Scientist: What surface does this minibinder cover on its target, a prophage protein from Yersiniaceae?

The target sequence is: MRKSEMTAVMSTLQQAQRASAVIRALRHSWVEIPGHEVELLLEMSSEYADSATECLINLSGEEVSHG

The starting binder is: MSRLKKLFPGASEEDLKELLRLLERLAEGLKKQIRNLYSVEKALFSGGSEEKKDDPEEKKKAKKKVFDEVAKRSDEELEELIREIKELIEKIAA

In silico complex, binder last:
């Protein structure tokens, strides 16, 4: 098995774990964090989730549908 | 089955389909959860009743409880999905 192919699968998991870690941190302190910082952290999580989705599409190789 | 079958040629078709489904669930679950938390944050701080200084303590507790429940469920679901995905990858790669 090629290292680059395994890295793509692990990258999908890593991006999802990064998003989850940000949300976990927010869970404990979001009430005490200014609203714009909560929004920035949620945007960061969204970027990680989008990256995981892109990696998944490339792994599947089935089709990319543009609406 | 396309590229995953090339990556894991010895893996069963059922395991590869399950891997794809779990990964899709993880990505979709994250995106929906982030949107839900964003909506809750806006309702609690930026656009909802937060602008009024006389908000009762019970309303603040109720808002915190809603956000905490949504975030807690997300943590548990994502951790479980990640664990299941890792276990399946180990099974397939073995």
């Amino acid at each position: 098995m090629r290292k680059s192919e395994m890295t793509a699968v692990m990258s999908t998991l890593q991006q999802a774990q990064r998003a989850s870690a940000v949300i976990r941190a927010l869970r404990h302190s979001w009430v005490e964090i200014p609203g714009h910082e909560v929004e920035l952290l949620l945007e960061m999580s969204s970027e990680y989730a989008d990256s995981a989705t892109e990696c998944l599409i490339n792994l599947s190789g089935e089709e990319v549908s543009h609406g | 089955m396309s590229r995953l079958k090339k990556l894991f040629p010895g893996a069963s078709e059922e395991d590869l389909k399950e891997l794809l489904r779990l990964l899709e669930r993880l990505a979709e679950g994250l995106k929906k959860q982030i949107r839900n938390l964003y909506s809750v944050e806006k309702a609690l701080f930026s656009g909802g009743s937060e602008e009024k200084k006389d908000d009762p303590e019970e309303k603040k507790k109720a808002k915190k409880k809603v956000f905490d429940e949504v975030a807690k469920r997300s943590d548990e679901e994502l951790e479980e999905l990640i664990r299941e995905i890792k276990e399946l990858i180990e099974k397939i790669a073995a």

Colleague: It covers a long, largely helical face, with the target's Val9, Leu13 and Leu56 toward one end and Trp30 and Leu42 toward the other. The binder's second and third helices supply most contacts, including salt bridges to the target's Arg24, Arg27 and Asp50. All structures and binding outcomes here are computed, not measured.

Scientist: Is L20N with A27Y an upgrade over the starting binder?

Colleague: No, it's a predicted downgrade. In the binder's second helix, Leu20 lies against the target's Ser60 and Ala27 against Thr53. The candidate has no reliable pose, so crowding by tyrosine or loss of leucine's nonpolar surface can only be guesses.

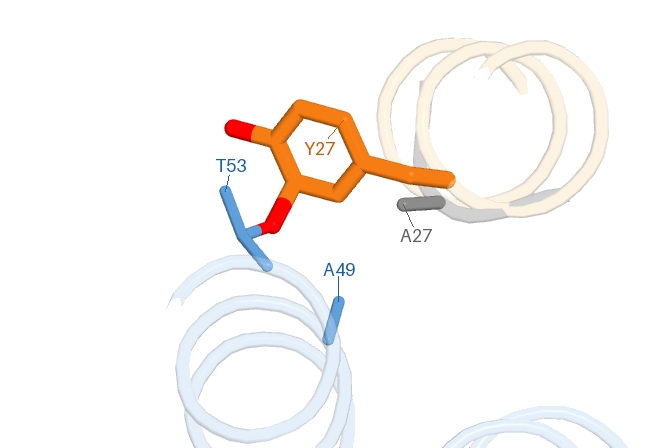
Binder replacement A27Y near target Ala49 and Thr53, with the old side chain gray, the new one orange and target residues blue. In every panel, a dashed line is a polar contact in that particular model; only those that persist from model to model count as bonds in the text.

Scientist: Are L23M, A27I and E57K together deleterious to binding?

Colleague: No, they are predicted to be advantageous, and all enter the running best. The binder's Met23 keeps leucine's contacts with target Thr12 and Leu56, while Ile27 reaches beyond Thr53 to Ala52 and Leu56. Position 57, in the third helix, makes no lasting contact either way. Fuller nonpolar packing may explain the gain.

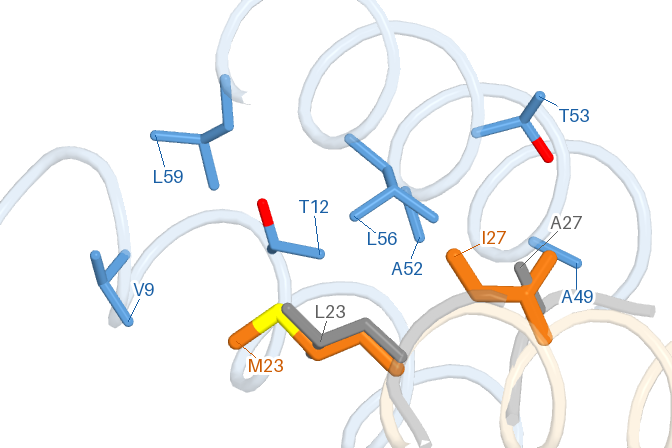
L23M and A27I among target Thr12, Ala52, Thr53 and Leu56.

Scientist: Tell me what F67E, E79Y and K86W do to affinity.

Colleague: They leave predicted affinity about the same and are set aside. In the binder's third helix, Glu67 loses phenylalanine's contact with target Trp30, and Tyr79 trades a salt bridge to Arg24 for a hydrogen bond and packing. Trp86 adds Met10 to lysine's contact with Leu13. Gains and losses may cancel.

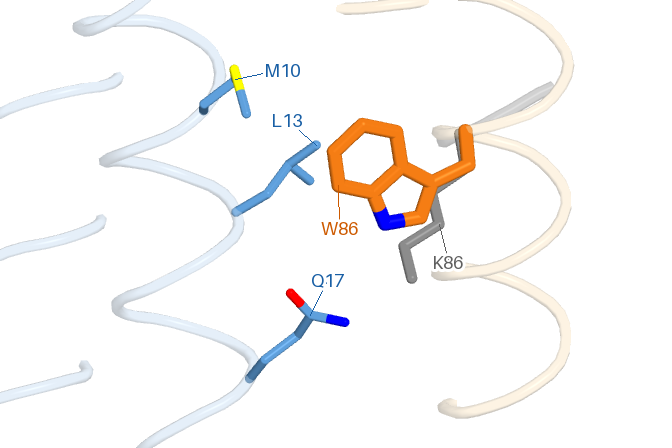
K86W beside target Met10, Leu13 and Gln17.

Scientist: Could you help me understand how L37I with K63Y affects recognition of the target?

Colleague: Predicted recognition improves, and both are kept. In the binder's second helix, Ile37 retains target Leu42 but loses Ile23. In the third, Tyr63 rests against Trp30, which lysine only grazed. Aromatic packing there is a plausible benefit, although neither replacement is tested alone.

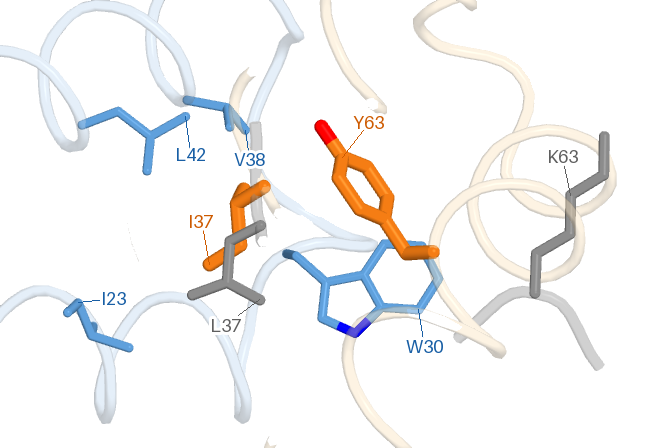
L37I and K63Y around target Ile23, Trp30, Val38 and Leu42.

Scientist: Is the candidate with S2K, R3E, I37F and F45E a poorer binder than the running best?

Colleague: No, it is modelled as equivalent, so nothing carries forward. The binder's Phe37 adds target Leu26, Arg27 and Trp30 to Leu42, while Glu45 loses a faint contact with Glu39. In the first helix, position 2 stays marginal and position 3 still meets Leu59. The contacts don't explain why the extra packing brings no gain.

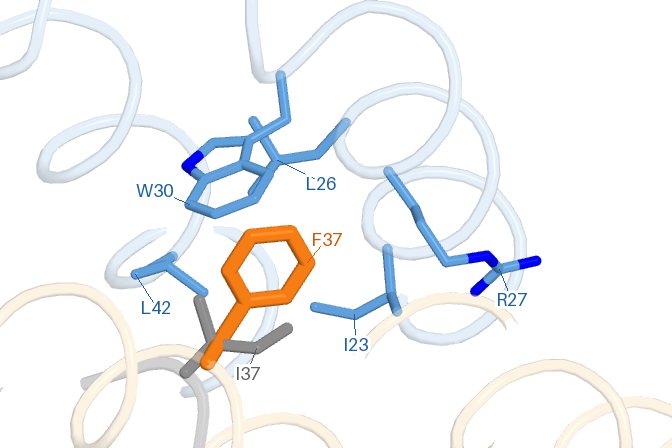
I37F among target Leu26, Arg27, Trp30 and Leu42.

Scientist: Judge the candidate with L7F and I82K: does binding drop?

Colleague: No, predicted binding holds steady, and the running best stands. In the binder's first helix, Phe7 keeps target Glu5 and adds Leu59. In the third, Lys82 exchanges isoleucine's packing against Leu13 and Gln17 for a hydrogen bond to Ser20, perhaps offsetting that addition.

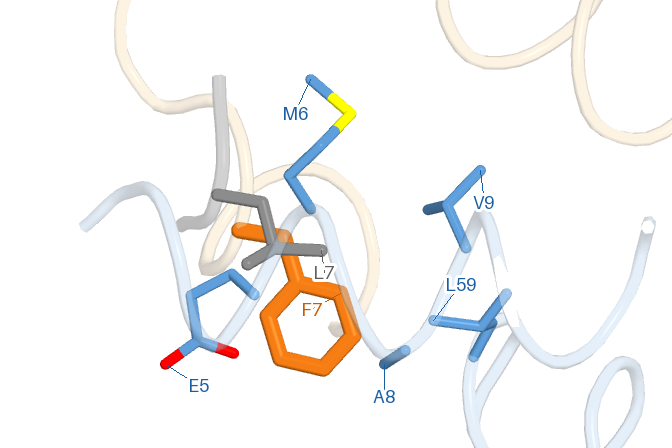
L7F near target Glu5, Val9 and Leu59.

Scientist: Is L19F with I37Y an upgrade over the running best?

Colleague: Yes, it's a predicted upgrade, and both are adopted. In the binder's second helix, Phe19 reaches target Val9 and Leu59, where leucine had no lasting contact. Tyr37 keeps Leu42, adds Leu26 and Trp30, and hydrogen-bonds to the backbone of Arg27. Tyrosine offers both a ring and a polar tip, which may suit this site, but Phe19 could share the credit.

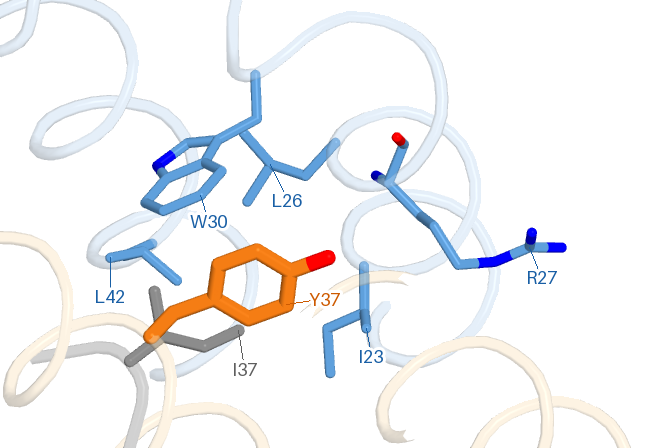
I37Y among target Leu26, Arg27, Trp30 and Leu42.

Scientist: Is E41N with D75E deleterious to binding?

Colleague: No, the pair is predicted to be neutral and isn't kept. The binder's Asn41, in the second helix, stays against target Val38 and adds a hydrogen bond to Gly35's backbone. Glu75, in the third, preserves aspartate's contact with Arg24 and salt bridge to Arg27, while packing more against the latter. Either acid seems to serve.

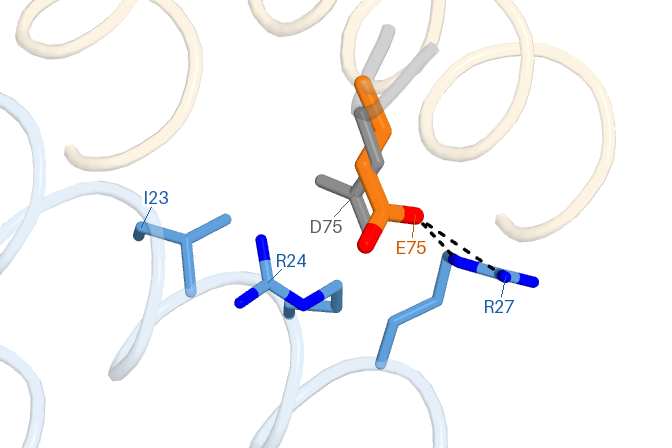
D75E beside target Arg24 and Arg27.

Scientist: Tell me what Y38S, L44E and I89E do to affinity.

Colleague: They lower predicted affinity sharply and are discarded. The binder's Ser38 only brushes target Leu42, where tyrosine sat firmly, and Glu44 loses leucine's contact with Trp30. In the third helix, Glu89 gives up isoleucine's packing against Met6, Val9 and Met10. Small or charged side chains probably cover these nonpolar patches poorly, and here both ends of the interface suffer.

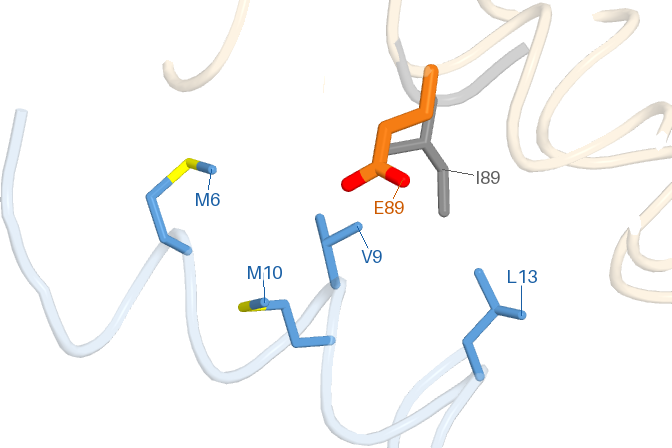
I89E near target Met6, Val9, Met10 and Leu13.

Scientist: I wonder how F8R, D68E and K72M affect recognition.

Colleague: Predicted recognition suffers, so the running best stays. The binder's loop residue Phe8 lies against target Val9, while third-helix Asp68 forms a salt bridge with Arg27 and Lys72 leans on it. None of their replacements holds a contact. The pose also shifts, breaking backbone hydrogen bonds to target Leu59 and Ser60, so the cause is hard to locate.

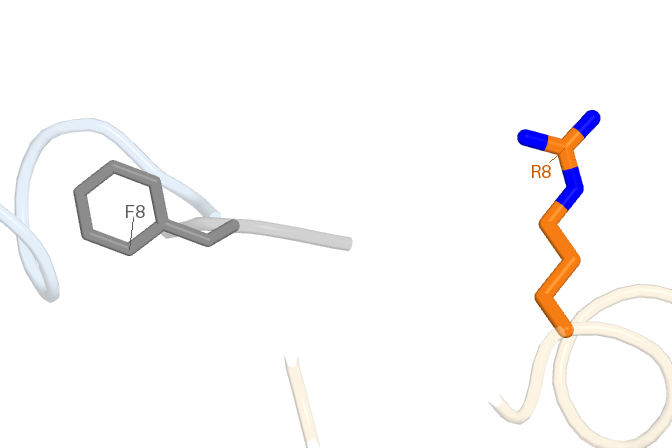
F8R with the old binder laid onto the new pose and no target residue close enough to be drawn.

Scientist: Is the candidate with L7I, V40S, E41N and K72E a poorer binder?

Colleague: Yes, it is predicted to be poorer and is dropped. The binder's Ile7 adds target Met1 and Val9 to Glu5, and Asn41 again bonds to Gly35's backbone. But Ser40 loses valine's contact with Trp30, and Glu72 scarcely reaches Arg27. Binder Tyr37 also loses Trp30 and its backbone hydrogen bond. Thinner coverage around that tryptophan may be responsible.

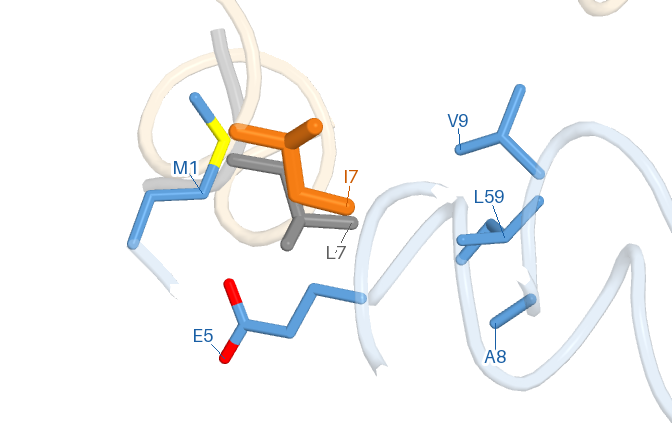
L7I near target Met1, Glu5 and Val9.

Scientist: Judge R3M, L7I and D75E together: does binding drop?

Colleague: No, it holds steady in the prediction, and none is adopted here. The binder's Met3 meets target Leu59 as arginine did, Ile7 meets Glu5 as leucine did, and Glu75 preserves the salt bridge to Arg27. These replacements largely reproduce existing contacts, although binder Tyr37 loses its backbone hydrogen bond.

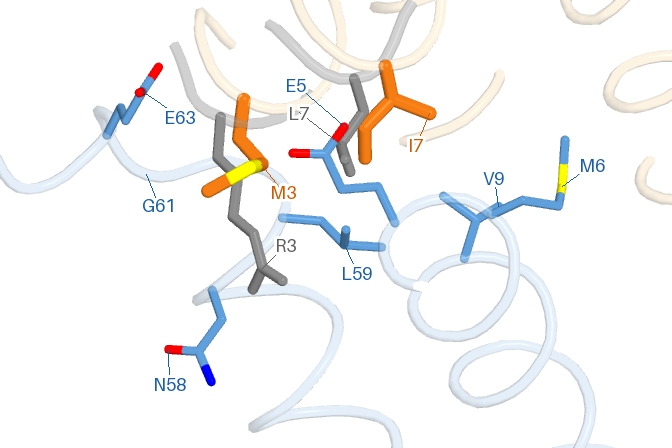
R3M and L7I near target Glu5, Val9 and Leu59.

Scientist: Is L30M with L78W an upgrade over the running best?

Colleague: No, it's a predicted downgrade, and neither is kept. Midway along the binder's second helix, Met30 retains target Ala19 and Ser20 but trades Ala16 for Ile23. From the third helix, Trp78 presses against Ala16 and Ser20, where leucine only skimmed Ser20. The added bulk may disturb the fit, since binder Leu44 loses Trp30 and Tyr37 loses its backbone bond.

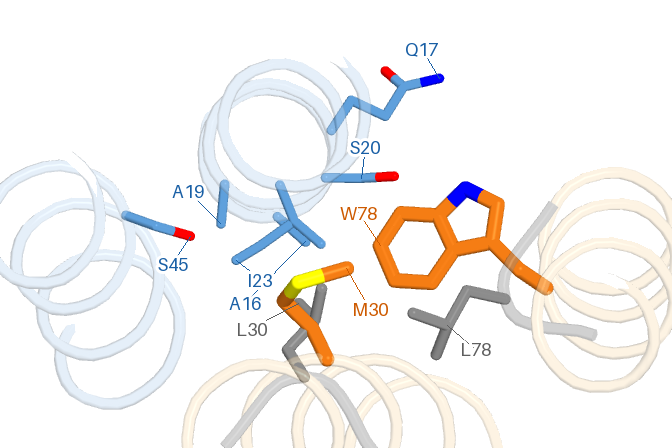
L30M and L78W around target Ala16, Ala19, Ser20 and Ile23.

Scientist: Are L7I, L20V, K31Y and D75E together deleterious to binding?

Colleague: No, they are predicted to be advantageous, and all join the running best. The binder's Ile7 adds target Val9, Val20 keeps Leu56 and Ser60, and Glu75 keeps its salt bridge. In the second helix, Tyr31 gives up lysine's salt bridge to Asp50, but hydrogen-bonds to Asp50, Thr53 and the backbone of Ala49 and Asp50, still resting against Ala49. That network is a likely contributor, since L7I and D75E already appeared together without a gain, though L20V may matter too.

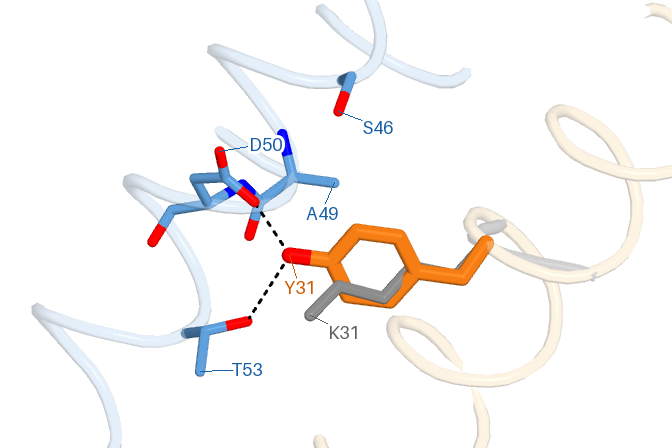
K31Y beside target Ala49, Asp50 and Thr53.

Scientist: Tell me what Y31K with E41A does to affinity.

Colleague: The pair lowers predicted affinity, so the running best stands. The binder's Lys31 restores the salt bridge to target Asp50 but loses tyrosine's backbone hydrogen bonds. Ala41 removes a like-charge approach to Glu39, yet hardly reaches Val38, which glutamate lay against. This fits a preference for tyrosine at 31, but the lost packing could also count.

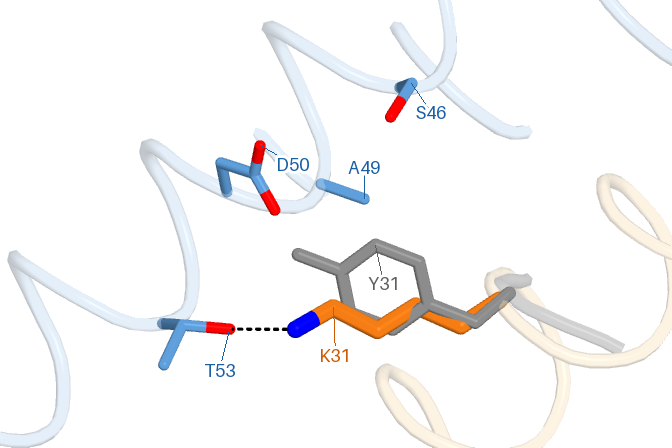
Y31K beside target Ala49, Asp50 and Thr53.

Scientist: Help me understand the effect of Y31H, I34V, K57S and K72R on recognition.

Colleague: Predicted recognition looks essentially the same, and none is retained. The binder's His31 keeps target Ala49 and a hydrogen bond to Asp50, losing tyrosine's other bonds. Val34 keeps Ile23 but swaps Ser45 and Ser46 for Leu42. Ser57 loses the salt bridge that lysine now makes with Glu32, and Arg72 still lies against Arg27. Perhaps a polar ring at 31 matters more than the full network.

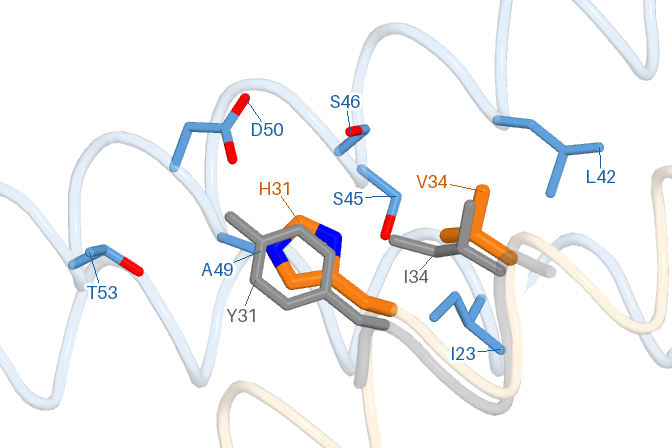
Y31H and I34V near target Ile23, Leu42, Ala49 and Asp50.

Scientist: Is the candidate with K6R, Q33R and Y37L a poorer binder?

Colleague: Yes, it is modelled as poorer and is set aside. Binder position 6 has no lasting contact either way, and Arg33 weakens glutamine's contact with target Ile23. Leu37 meets Ile23 and Leu42 but gives up Leu26, Trp30 and Arg27, including the backbone hydrogen bond. Losing tyrosine's reach is a plausible cause, though it isn't isolated.

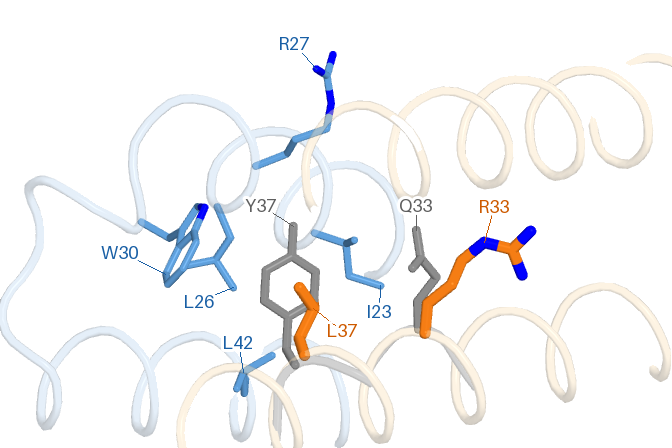
Y37L and Q33R near target Ile23, Leu26, Arg27, Trp30 and Leu42.

Scientist: Which design comes out best overall?

Colleague: The one carrying L7I, L19F, L20V, L23M, A27I, K31Y, L37Y, E57K, K63Y and D75E relative to the start. It is predicted to bind far better, with a confidently modelled interface. Its sequence is: MSRLKKIFPGASEEDLKEFVRLMERLIEGLYKQIRNYYSVEKALFSGGSEEKKDDPKEKKKAYKKVFDEVAKRSEEELEELIREIKELIEKIAA

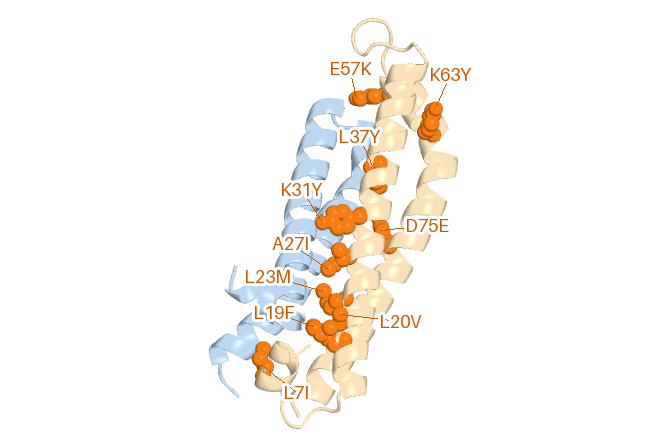
The whole final complex, with the target pale blue, the binder pale orange and side chains that differ from the start as orange spheres.

Scientist: So what does this target want from a binder?

Colleague: The predictions favor a nonpolar strip along the binder's second helix: Val20 and Met23 against target Leu56, Ile27 against Ala52, and Leu30 against Ala16 and Ala19. They favor polar aromatics alongside it, with Tyr37 reaching target Trp30 and Arg27's backbone, and tyrosine or perhaps histidine at 31 facing Asp50. Acids at binder positions 68, 75 and 79 complement target Arg27 and Arg24. Binder Phe19 and Tyr63 arrive in improved candidates but lack steady contacts in the final model, so their roles are less certain.

The predictions also favor keeping hydrophobic side chains at binder positions 8, 38, 40, 44 and 89, near target Val9, Leu42 and Trp30. Avoid making these small and polar or charged, and be wary of large rings at 27 or 78. Because the replacements come in groups, these preferences are inferences about each position.